How does a small protein hold on to a β-sheet surface that mixes exposed backbone, greasy side chains and charged groups? That is the problem posed by this site on the acetolactate synthase small subunit from Sulfolobaceae.

Target: MTQERVVKVLAYYRDPGLIERIASNFRKLFMDIDWIYGWKANDENLYEFYIGVKDHNNFNTAVLLLSKTVDISKVEILDDAQLKRVIIRDGKVIENQSEGVKEGDMIIYVPVFNRVKGYSWGEVYVKDLH

Starting 71-residue minibinder: MYLHEWVFRATYKGREFIAIVEQVTSKDYVPVEDAKDAVRTYARDEYGNDPDIPVNLTLLQQGRRRVPPHR

Predicted structure:
């Protein structure tokens, strides 16, 4: 029952090795990545990643080192985060995880969290989202 | 069968969140408005249905890939 930790990473995609370097930062510290989602956030090659990792004593170190990596603009810890899953069927929300998925269902995954602690080149910030 | 995927940034009632939307269907085209409607339904269920307050959506990514048949 290892708690999942979620980070948001803003990074400039200047070469194909960016994703490998992000993942390697966790690997070098013996951390397991459960999932990564990422997309281009603007027209200036800024990419936004959400990364789920298993909790680990090295987590805070990983976040700090990542925030100091070239091309990484910000790393944000999303406290109490989870990836909420809901099914939209016939215009209604279905949250019962035991129901099967039917063809035509829309499945929505939403990262949910109640606090952000972020790092941008040595400056820490915190904001509450609930 | 096709897996259709969309990623939205959503804003509703001053809240911002990311919605990753998936649909598996035999159709090779699904209008983005269907995915947007799903996110609006979620937002209004989660944070209250106020018809005078829009759910603002920005499409960040869209994809489609063929997947093995299910059902």
């Amino acid at each position: 029952m290892t708690q999942e930790r979620v980070v948001k990473v803003l990074a400039y995609y200047r070469d194909p090795g960016l994703i490998e370097r992000i993942a390697s930062n966790f690997r070098k510290l013996f951390m397991d990545i459960d999932w990564i989602y990422g997309w281009k956030a603007n027209d200036e090659n800024l990419y936004e990643f959400y990364i789920g990792v298993k909790d680990h004593n090295n987590f805070n170190t990983a976040v700090l080192l990542l925030s100091k990596t070239v091309d990484i603009s910000k790393v944000e810890i999303l406290d109490d985060a989870q990836l909420k899953r809901v099914i939209i069927r016939d215009g209604k929300v279905i949250e019962n995880q035991s129901e099967g998925v039917k063809e035509g269902d829309m499945i929505i995954y939403v990262p949910v969290f109640n606090r952000v602690k972020g790092y941008s080149w040595g400056e820490v910030y915190v904001k509450d989202l609930h | 069968m096709y897996l259709h995927e969309w990623v939205f940034r959503a804003t509703y009632k001053g809240r911002e969140f990311i919605a990753i939307v998936e649909q598996v269907t035999s159709k090779d085209y699904v209008p983005v408005e269907d995915a947007k409607d799903a996110v609006r339904t979620y937002a209004r269920d989660e944070y209250g249905n106020d018809p005078d307050i829009p759910v603002n959506l920005t499409l960040l990514q869209q994809g489609r890939r063929r997947v093995p048949p299910h059902r």

The binder lays its second strand alongside a target strand, with a helix and its other strands meeting the surface on either side. Each trial mutates the parent, the best binder so far. All structures and outcomes are computed by structure prediction, and none is measured.

## Trial 1: positions 19 and 20

Would changing Ala19 to Leu and Ile20 to Thr loosen the binder's grip?

Prediction: Yes, its grip would loosen, so the parent stays. On the second strand, Leu19 presses against target Ile108 and Val110, which alanine only grazes. Thr20 keeps the backbone hydrogen bond to target Tyr109 but gives up isoleucine's contact with target Tyr37. Neighbouring binder residues lose target Val110 and Pro111, so the added bulk may cost more than it gains.

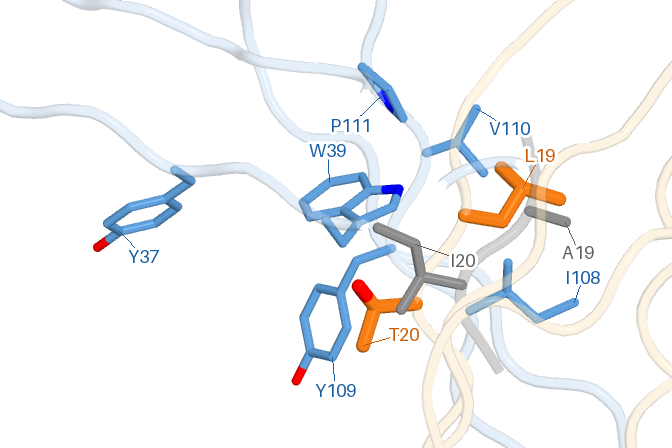
Ala19 to Leu and Ile20 to Thr, with old side chains gray, new ones orange and target residues, including Tyr37, Ile108 and Val110, blue. The close-ups each come from a single predicted structure, whose polar contacts are dashed; the text counts only contacts that most of the models share.

## Trial 2: positions 5, 18, 26 and 52

I'm worried that Glu5 to Leu, Ile18 to Thr, Ser26 to Ala and Asp52 to Glu might wreck binding. Should I be?

Prediction: No, they should enhance it, and all are carried forward. Ile18 lies against target Trp39, Tyr50 and Pro111; threonine keeps Trp39 and hydrogen-bonds to target Glu48. Binder Ile20 picks up target Trp39, Tyr109 and Pro111. Ala26 forfeits serine's hydrogen bonds to target Glu103, while positions 5 and 52 make no lasting contact. Threonine suits a partly polar spot, but its contribution is not isolated.

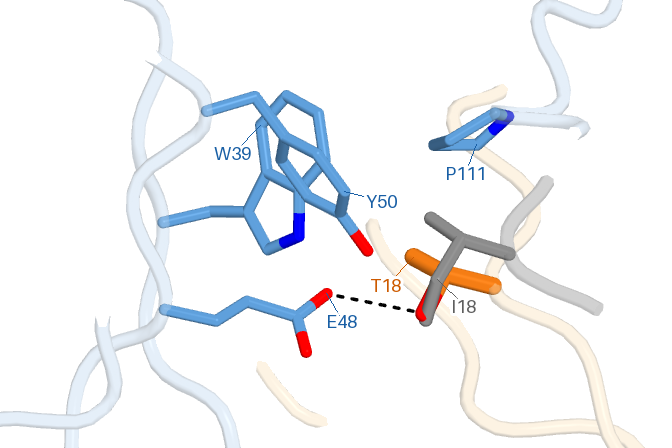
Ile18 to Thr, with target Trp39, Glu48, Tyr50 and Pro111.

## Trial 3: position 61

Does Gln61 to Glu make the binder less effective?

Prediction: No, it is about equally effective, and the parent stays. On the third strand, glutamine touches target Trp39 and Lys40 and hydrogen-bonds to the Lys40 backbone. Glutamate retains only the packing against Lys40. Its similar shape, and a charge compatible with lysine, may compensate.

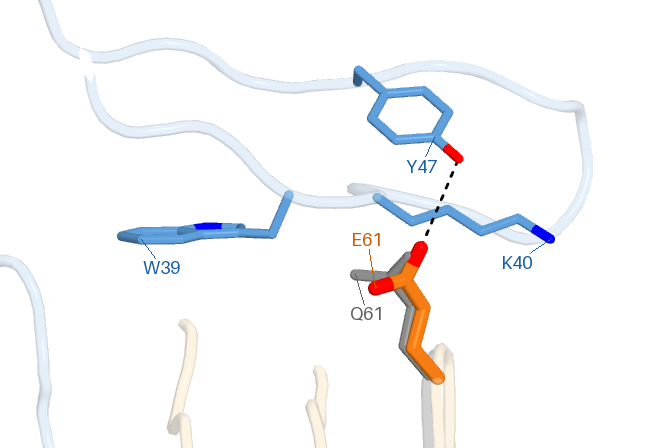
Gln61 to Glu, with target Trp39 and Lys40.

## Trial 4: positions 17, 20, 21 and 42

Is it correct that a variant with Phe17 to His, Ile20 to Ala, Val21 to Ala and Tyr42 to Trp outperforms the parent?

Prediction: Incorrect; it falls far short and is dropped. His17 keeps target Val110, adding Val112 and a hydrogen bond to the Pro111 backbone. On the helix, Trp42 adds target Ile108, and Ala21 still touches target Met106. Ala20, however, loses its packing against target Trp39, Tyr109 and Pro111, a plausible but unproven cause.

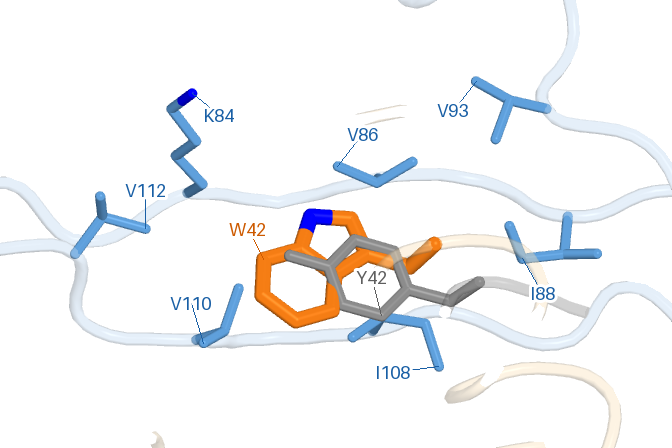
Tyr42 to Trp, with target Val86, Ile108 and Val110.

## Trial 5: position 61

I'm deciding whether to order the Gln61 to His variant. Does it bind better or worse than the parent?

Prediction: Worse, so glutamine stays. Histidine holds no steady contact, losing target Trp39 and Lys40. Although polar, its ring probably cannot reach where a flexible chain can.

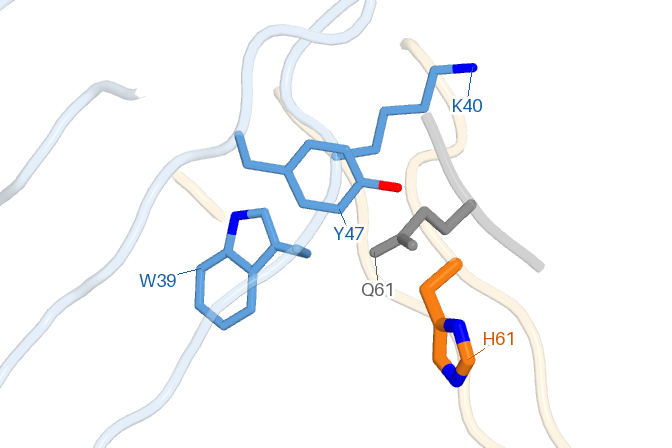
Gln61 to His, with target Trp39 and Lys40.

## Trial 6: positions 46 and 60

With Glu46 to Phe and Leu60 to Lys, is the binder expected to keep, gain or lose binding?

Prediction: It is likely to lose binding, and neither mutation is kept. Phe46, on the helix, rests against target Lys84 but cannot replace glutamate's salt bridge. Lys60 only brushes the target loop where leucine meets Ala41. Binder Arg9 and Thr18 also lose their polar links to target Glu48.

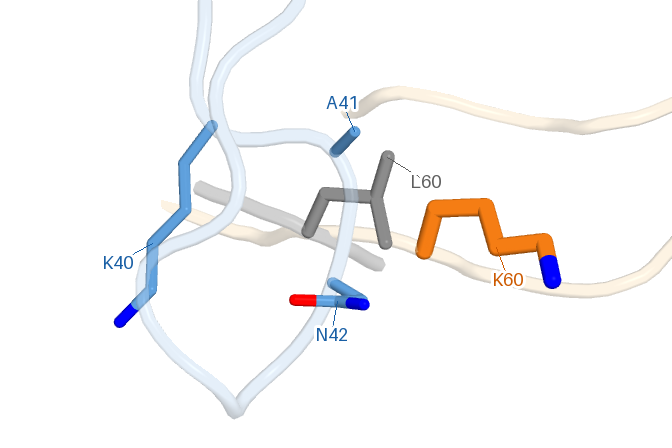
Leu60 to Lys, with target Lys40, Ala41 and Asn42.

## Trial 7: positions 60 and 61

Would Leu60 to Met with Gln61 to Tyr weaken the binder's hold?

Prediction: Yes, it would weaken, and the parent stands. Position 60 shifts from target Ala41 to Trp39, while Tyr61 loses glutamine's contacts, including the hydrogen bond to target Lys40. This echoes histidine, though the methionine may also contribute.

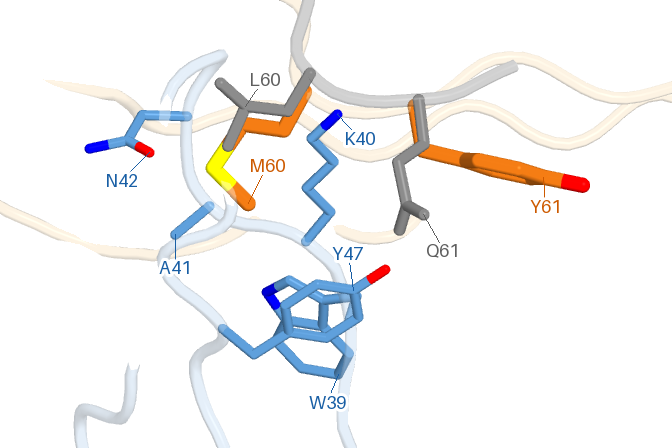
Leu60 to Met and Gln61 to Tyr, with target Trp39, Lys40 and Ala41.

## Trial 8: position 26

Should I worry that Ala26 to Phe might ruin binding?

Prediction: No, binding should improve, and this becomes the parent. In the loop after the second strand, alanine hardly reaches target Glu103. Phenylalanine lies against it and hydrogen-bonds to it through its own backbone. Even glutamate has nonpolar carbons that a ring can cover, which may explain the gain. Binder Tyr42 also reaches target Ile108, and binder Leu60 adds target Lys40 and Asn42.

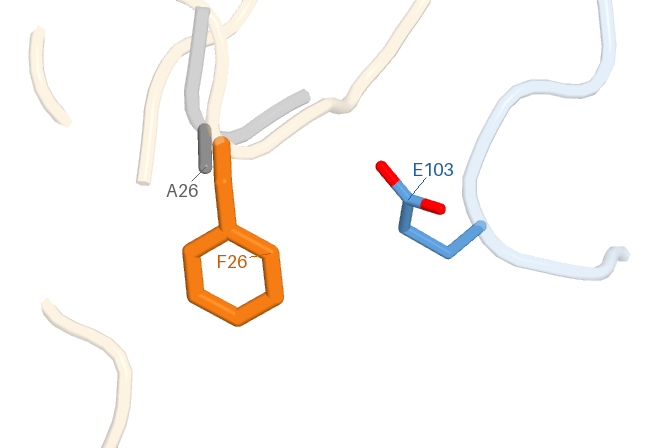
Ala26 to Phe, with target Glu103.

## Trial 9: positions 19, 41, 42 and 46

Do Ala19 to Arg, Thr41 to His, Tyr42 to Met and Glu46 to Pro make the binder less effective?

Prediction: Yes, far less, and all are discarded. The variant cannot be placed reliably on the target. In the parent, Thr41 meets target Ile88 and Lys92, Tyr42 covers target Val86, Ile108 and Val110, and Glu46 pairs with target Lys84. Proline could disrupt this helix, and Arg19 would bring charge to a greasy patch, but the effects cannot be separated.

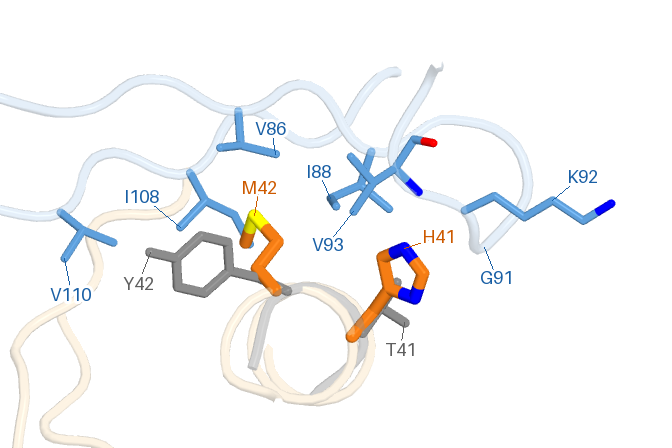
Thr41 to His and Tyr42 to Met, overlaid on the parent's pose, with target Val86, Ile88, Lys92 and Ile108.

## Trial 10: positions 59 and 60

Is it fair to say that Leu59 to Lys with Leu60 to Gln beats the parent?

Prediction: No, it underperforms and is set aside. Lys59 loses a faint contact with target Asp43. Gln60 keeps target Ala41 but leaves Lys40 and Asn42, suggesting that leucine fits this loop more fully.

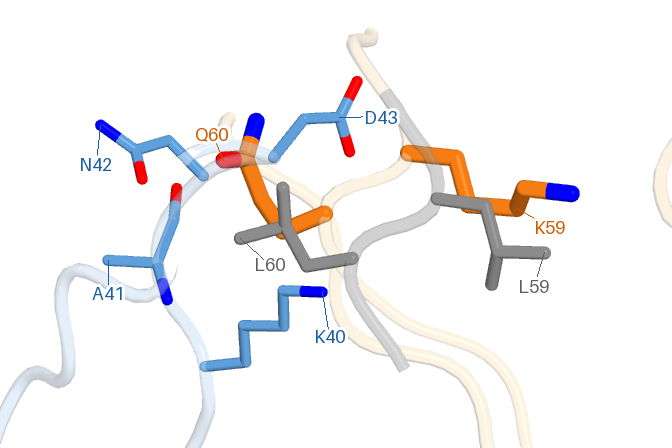
Leu59 to Lys and Leu60 to Gln, with target Lys40, Ala41, Asn42 and Asp43.

## Trial 11: positions 19, 22, 23 and 58

I might order a variant with Ala19 to Arg, Glu22 to Gln, Gln23 to Asn and Thr58 to Met. Does it bind better or worse?

Prediction: Far worse, with no dependable bound structure, so the parent stays. Its Glu22 pairs backbones with target Ile107 and lies against target Tyr109. Gln23 hydrogen-bonds to the target Gly104 backbone and touches Met106, while Thr58 only skims target Asp43. Arg19 is again a suspect, but the shorter Asn23 or uncharged Gln22 could also matter.

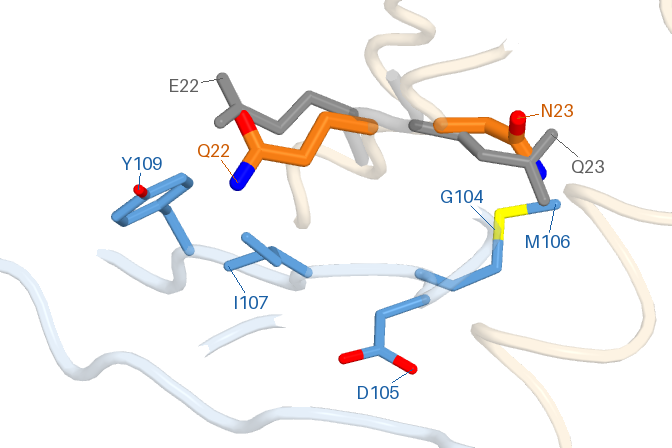
Glu22 to Gln and Gln23 to Asn, overlaid on the parent's pose, with target Gly104, Met106, Ile107 and Tyr109.

## Trial 12: positions 20 and 35

Would you expect Ile20 to Ser with Ala35 to Leu to keep, gain or lose binding?

Prediction: A large loss is likely, and neither is kept. Leu35, on the helix, makes fuller contact with target Met106. Ser20 retains the backbone hydrogen bond but sheds its packing against target Trp39, Tyr109 and Pro111. Like alanine, it may be too small to cover that surface.

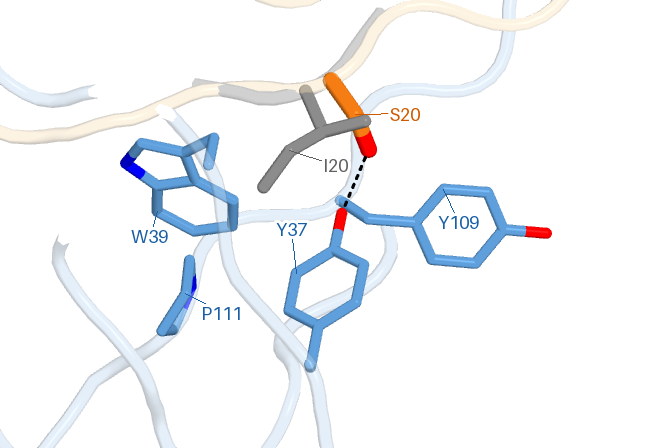
Ile20 to Ser, with target Trp39, Tyr109 and Pro111.

## Trial 13: position 61

If the Gln61 to Phe variant were made, would it lose grip?

Prediction: Yes, its grip would loosen greatly, so glutamine remains. Phenylalanine loses both the packing and the hydrogen bond with target Lys40, and binder Thr18 loses target Glu48 and Pro111. As with histidine and tyrosine, the ring finds no steady partner, suggesting a poor shape for this spot.

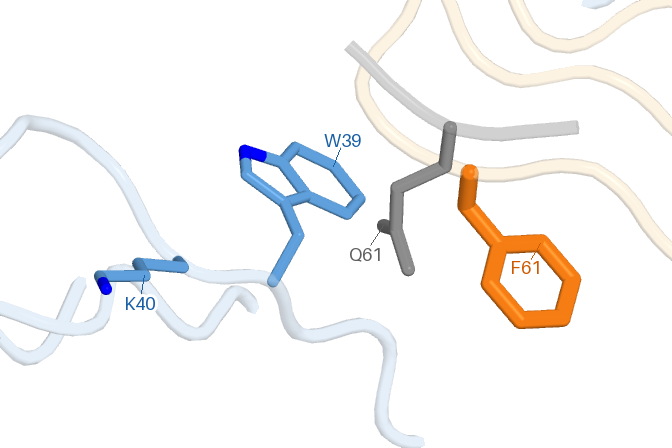
Gln61 to Phe, with target Trp39 and Lys40.

## Trial 14: positions 22 and 41

I'm concerned that Glu22 to Asp and Thr41 to Glu might spoil binding. Should I be?

Prediction: Yes, binding worsens sharply, with no credible placement, and both are dropped. Aspartate keeps the charge but may be too short to lie along target Tyr109. Glu41 would put a charge beside target Ile88, albeit near Lys92. Either could be responsible.

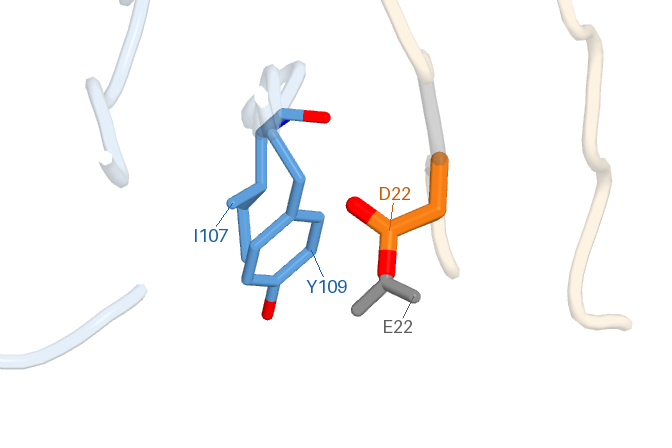
Glu22 to Asp, overlaid on the parent's pose, with target Ile107 and Tyr109.

## Trial 15: positions 20 and 25

Do Ile20 to Val and Thr25 to Ile render the binder less effective?

Prediction: No, more effective, and both are carried forward. Val20 gives up packing against target Tyr109 and Pro111 but keeps Trp39 and the backbone hydrogen bond. Unlike threonine, alanine or serine, it is both branched and nonpolar. At the strand's end, Ile25 replaces a hydrogen bond to target Glu103 with packing. Both residues favor strands, though the contacts alone do not explain the gain.

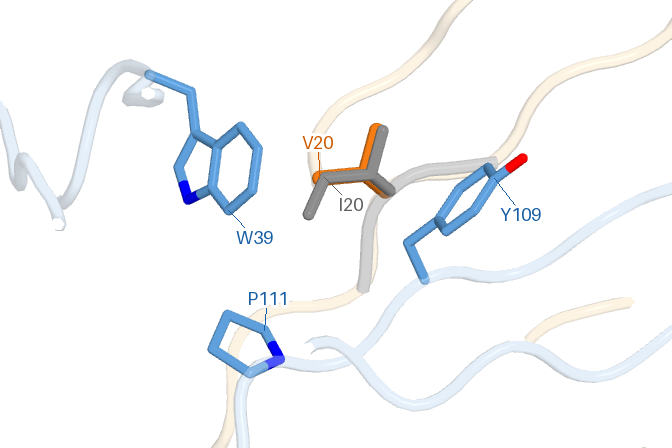
Ile20 to Val, with target Trp39, Tyr109 and Pro111.

## Trial 16: position 45

Is it correct that the Asp45 to Pro variant outperforms the parent?

Prediction: Incorrect; it does far worse, finds no reliable position and is discarded. Asp45 rests against target Val93. Proline lacks the amide hydrogen that a helix uses, so it probably distorts this part of the binder.

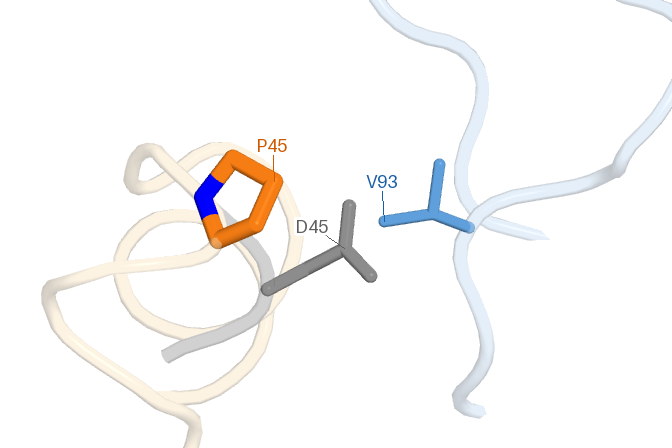
Asp45 to Pro, overlaid on the parent's pose, with target Val93.

## Trial 17: position 22

Before I order it, does the Glu22 to Ile variant bind better or worse than the parent?

Prediction: Far worse, with no trustworthy complex, so glutamate stays. Glu22 lies against target Ile107 and Tyr109, where isoleucine might seem a natural fit. With the glutamine and aspartate variants, this suggests that length and charge both matter, although only this trial isolates the position and the contacts do not reveal why.

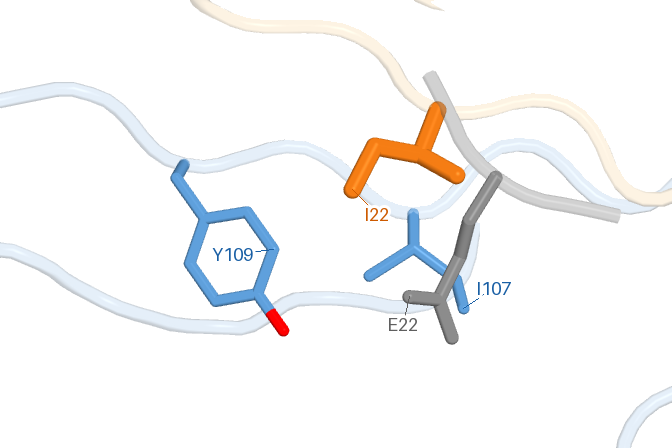
Glu22 to Ile, overlaid on the parent's pose, with target Ile107 and Tyr109.

## Trial 18: positions 35 and 46

Is a variant with Ala35 to Arg and Glu46 to His expected to keep, gain or lose binding?

Prediction: It is likely to lose a great deal, and the parent stands. His46 scarcely reaches target Lys84, giving up the salt bridge. Arg35 crowds against target Met106 and, as with Leu35, binder Thr41 loses target Ile88. Lost charge pairing and a displaced helix are both plausible causes.

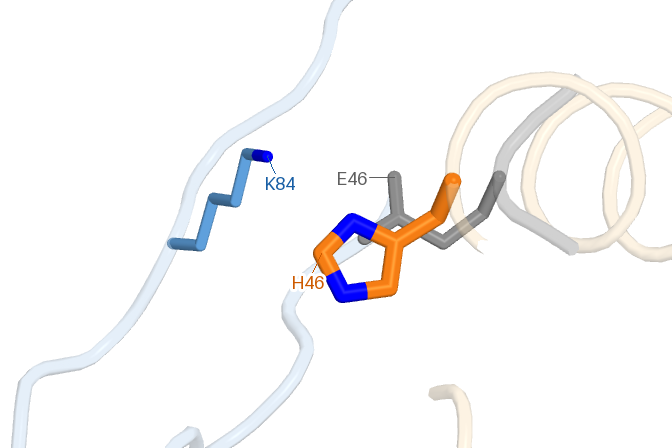
Glu46 to His, with target Lys84.

## What this target wants

The best design comes from trial 15 and is predicted to bind far better than the start, with a confidently modelled interface. It carries Glu5 to Leu, Ile18 to Thr, Ile20 to Val, Thr25 to Ile, Ser26 to Phe and Asp52 to Glu.

Final sequence: MYLHLWVFRATYKGREFTAVVEQVIFKDYVPVEDAKDAVRTYARDEYGNDPEIPVNLTLLQQGRRRVPPHR

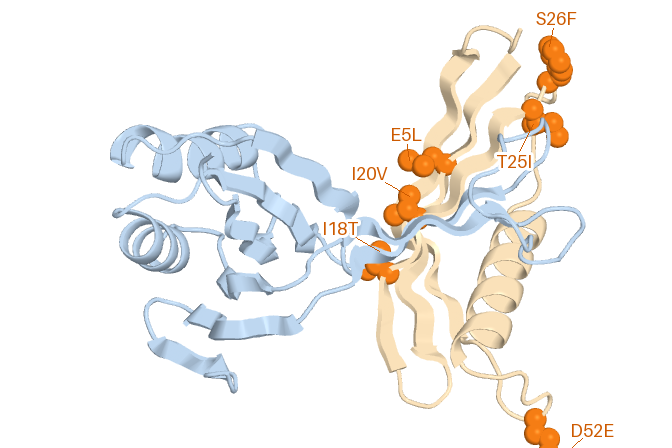
The whole final complex, with the target pale blue, the binder pale orange and side chains that differ from the start as orange spheres.

The predictions favor a binder strand whose backbone pairs with target Gly104, Ile107 and Tyr109. Along it, they favor Thr18 by target Glu48, a small residue at 19, a branched nonpolar residue at 20 against target Trp39, and glutamate at 22. Nonpolar Ile25 and Phe26 cover target Glu103.

On the helix, they favor keeping Ala35 small, Thr41 and Tyr42 against the target's greasy patch, and Glu46 paired with target Lys84. On the third strand, they favor Leu60, with glutamine or glutamate at 61 beside target Lys40.

Single mutations argue against rings at 61, isoleucine at 22 and proline at 45. Grouped mutations argue, less directly, against bulk at 19 or 35, tiny or polar side chains at 20, and losing the negative charge at 46.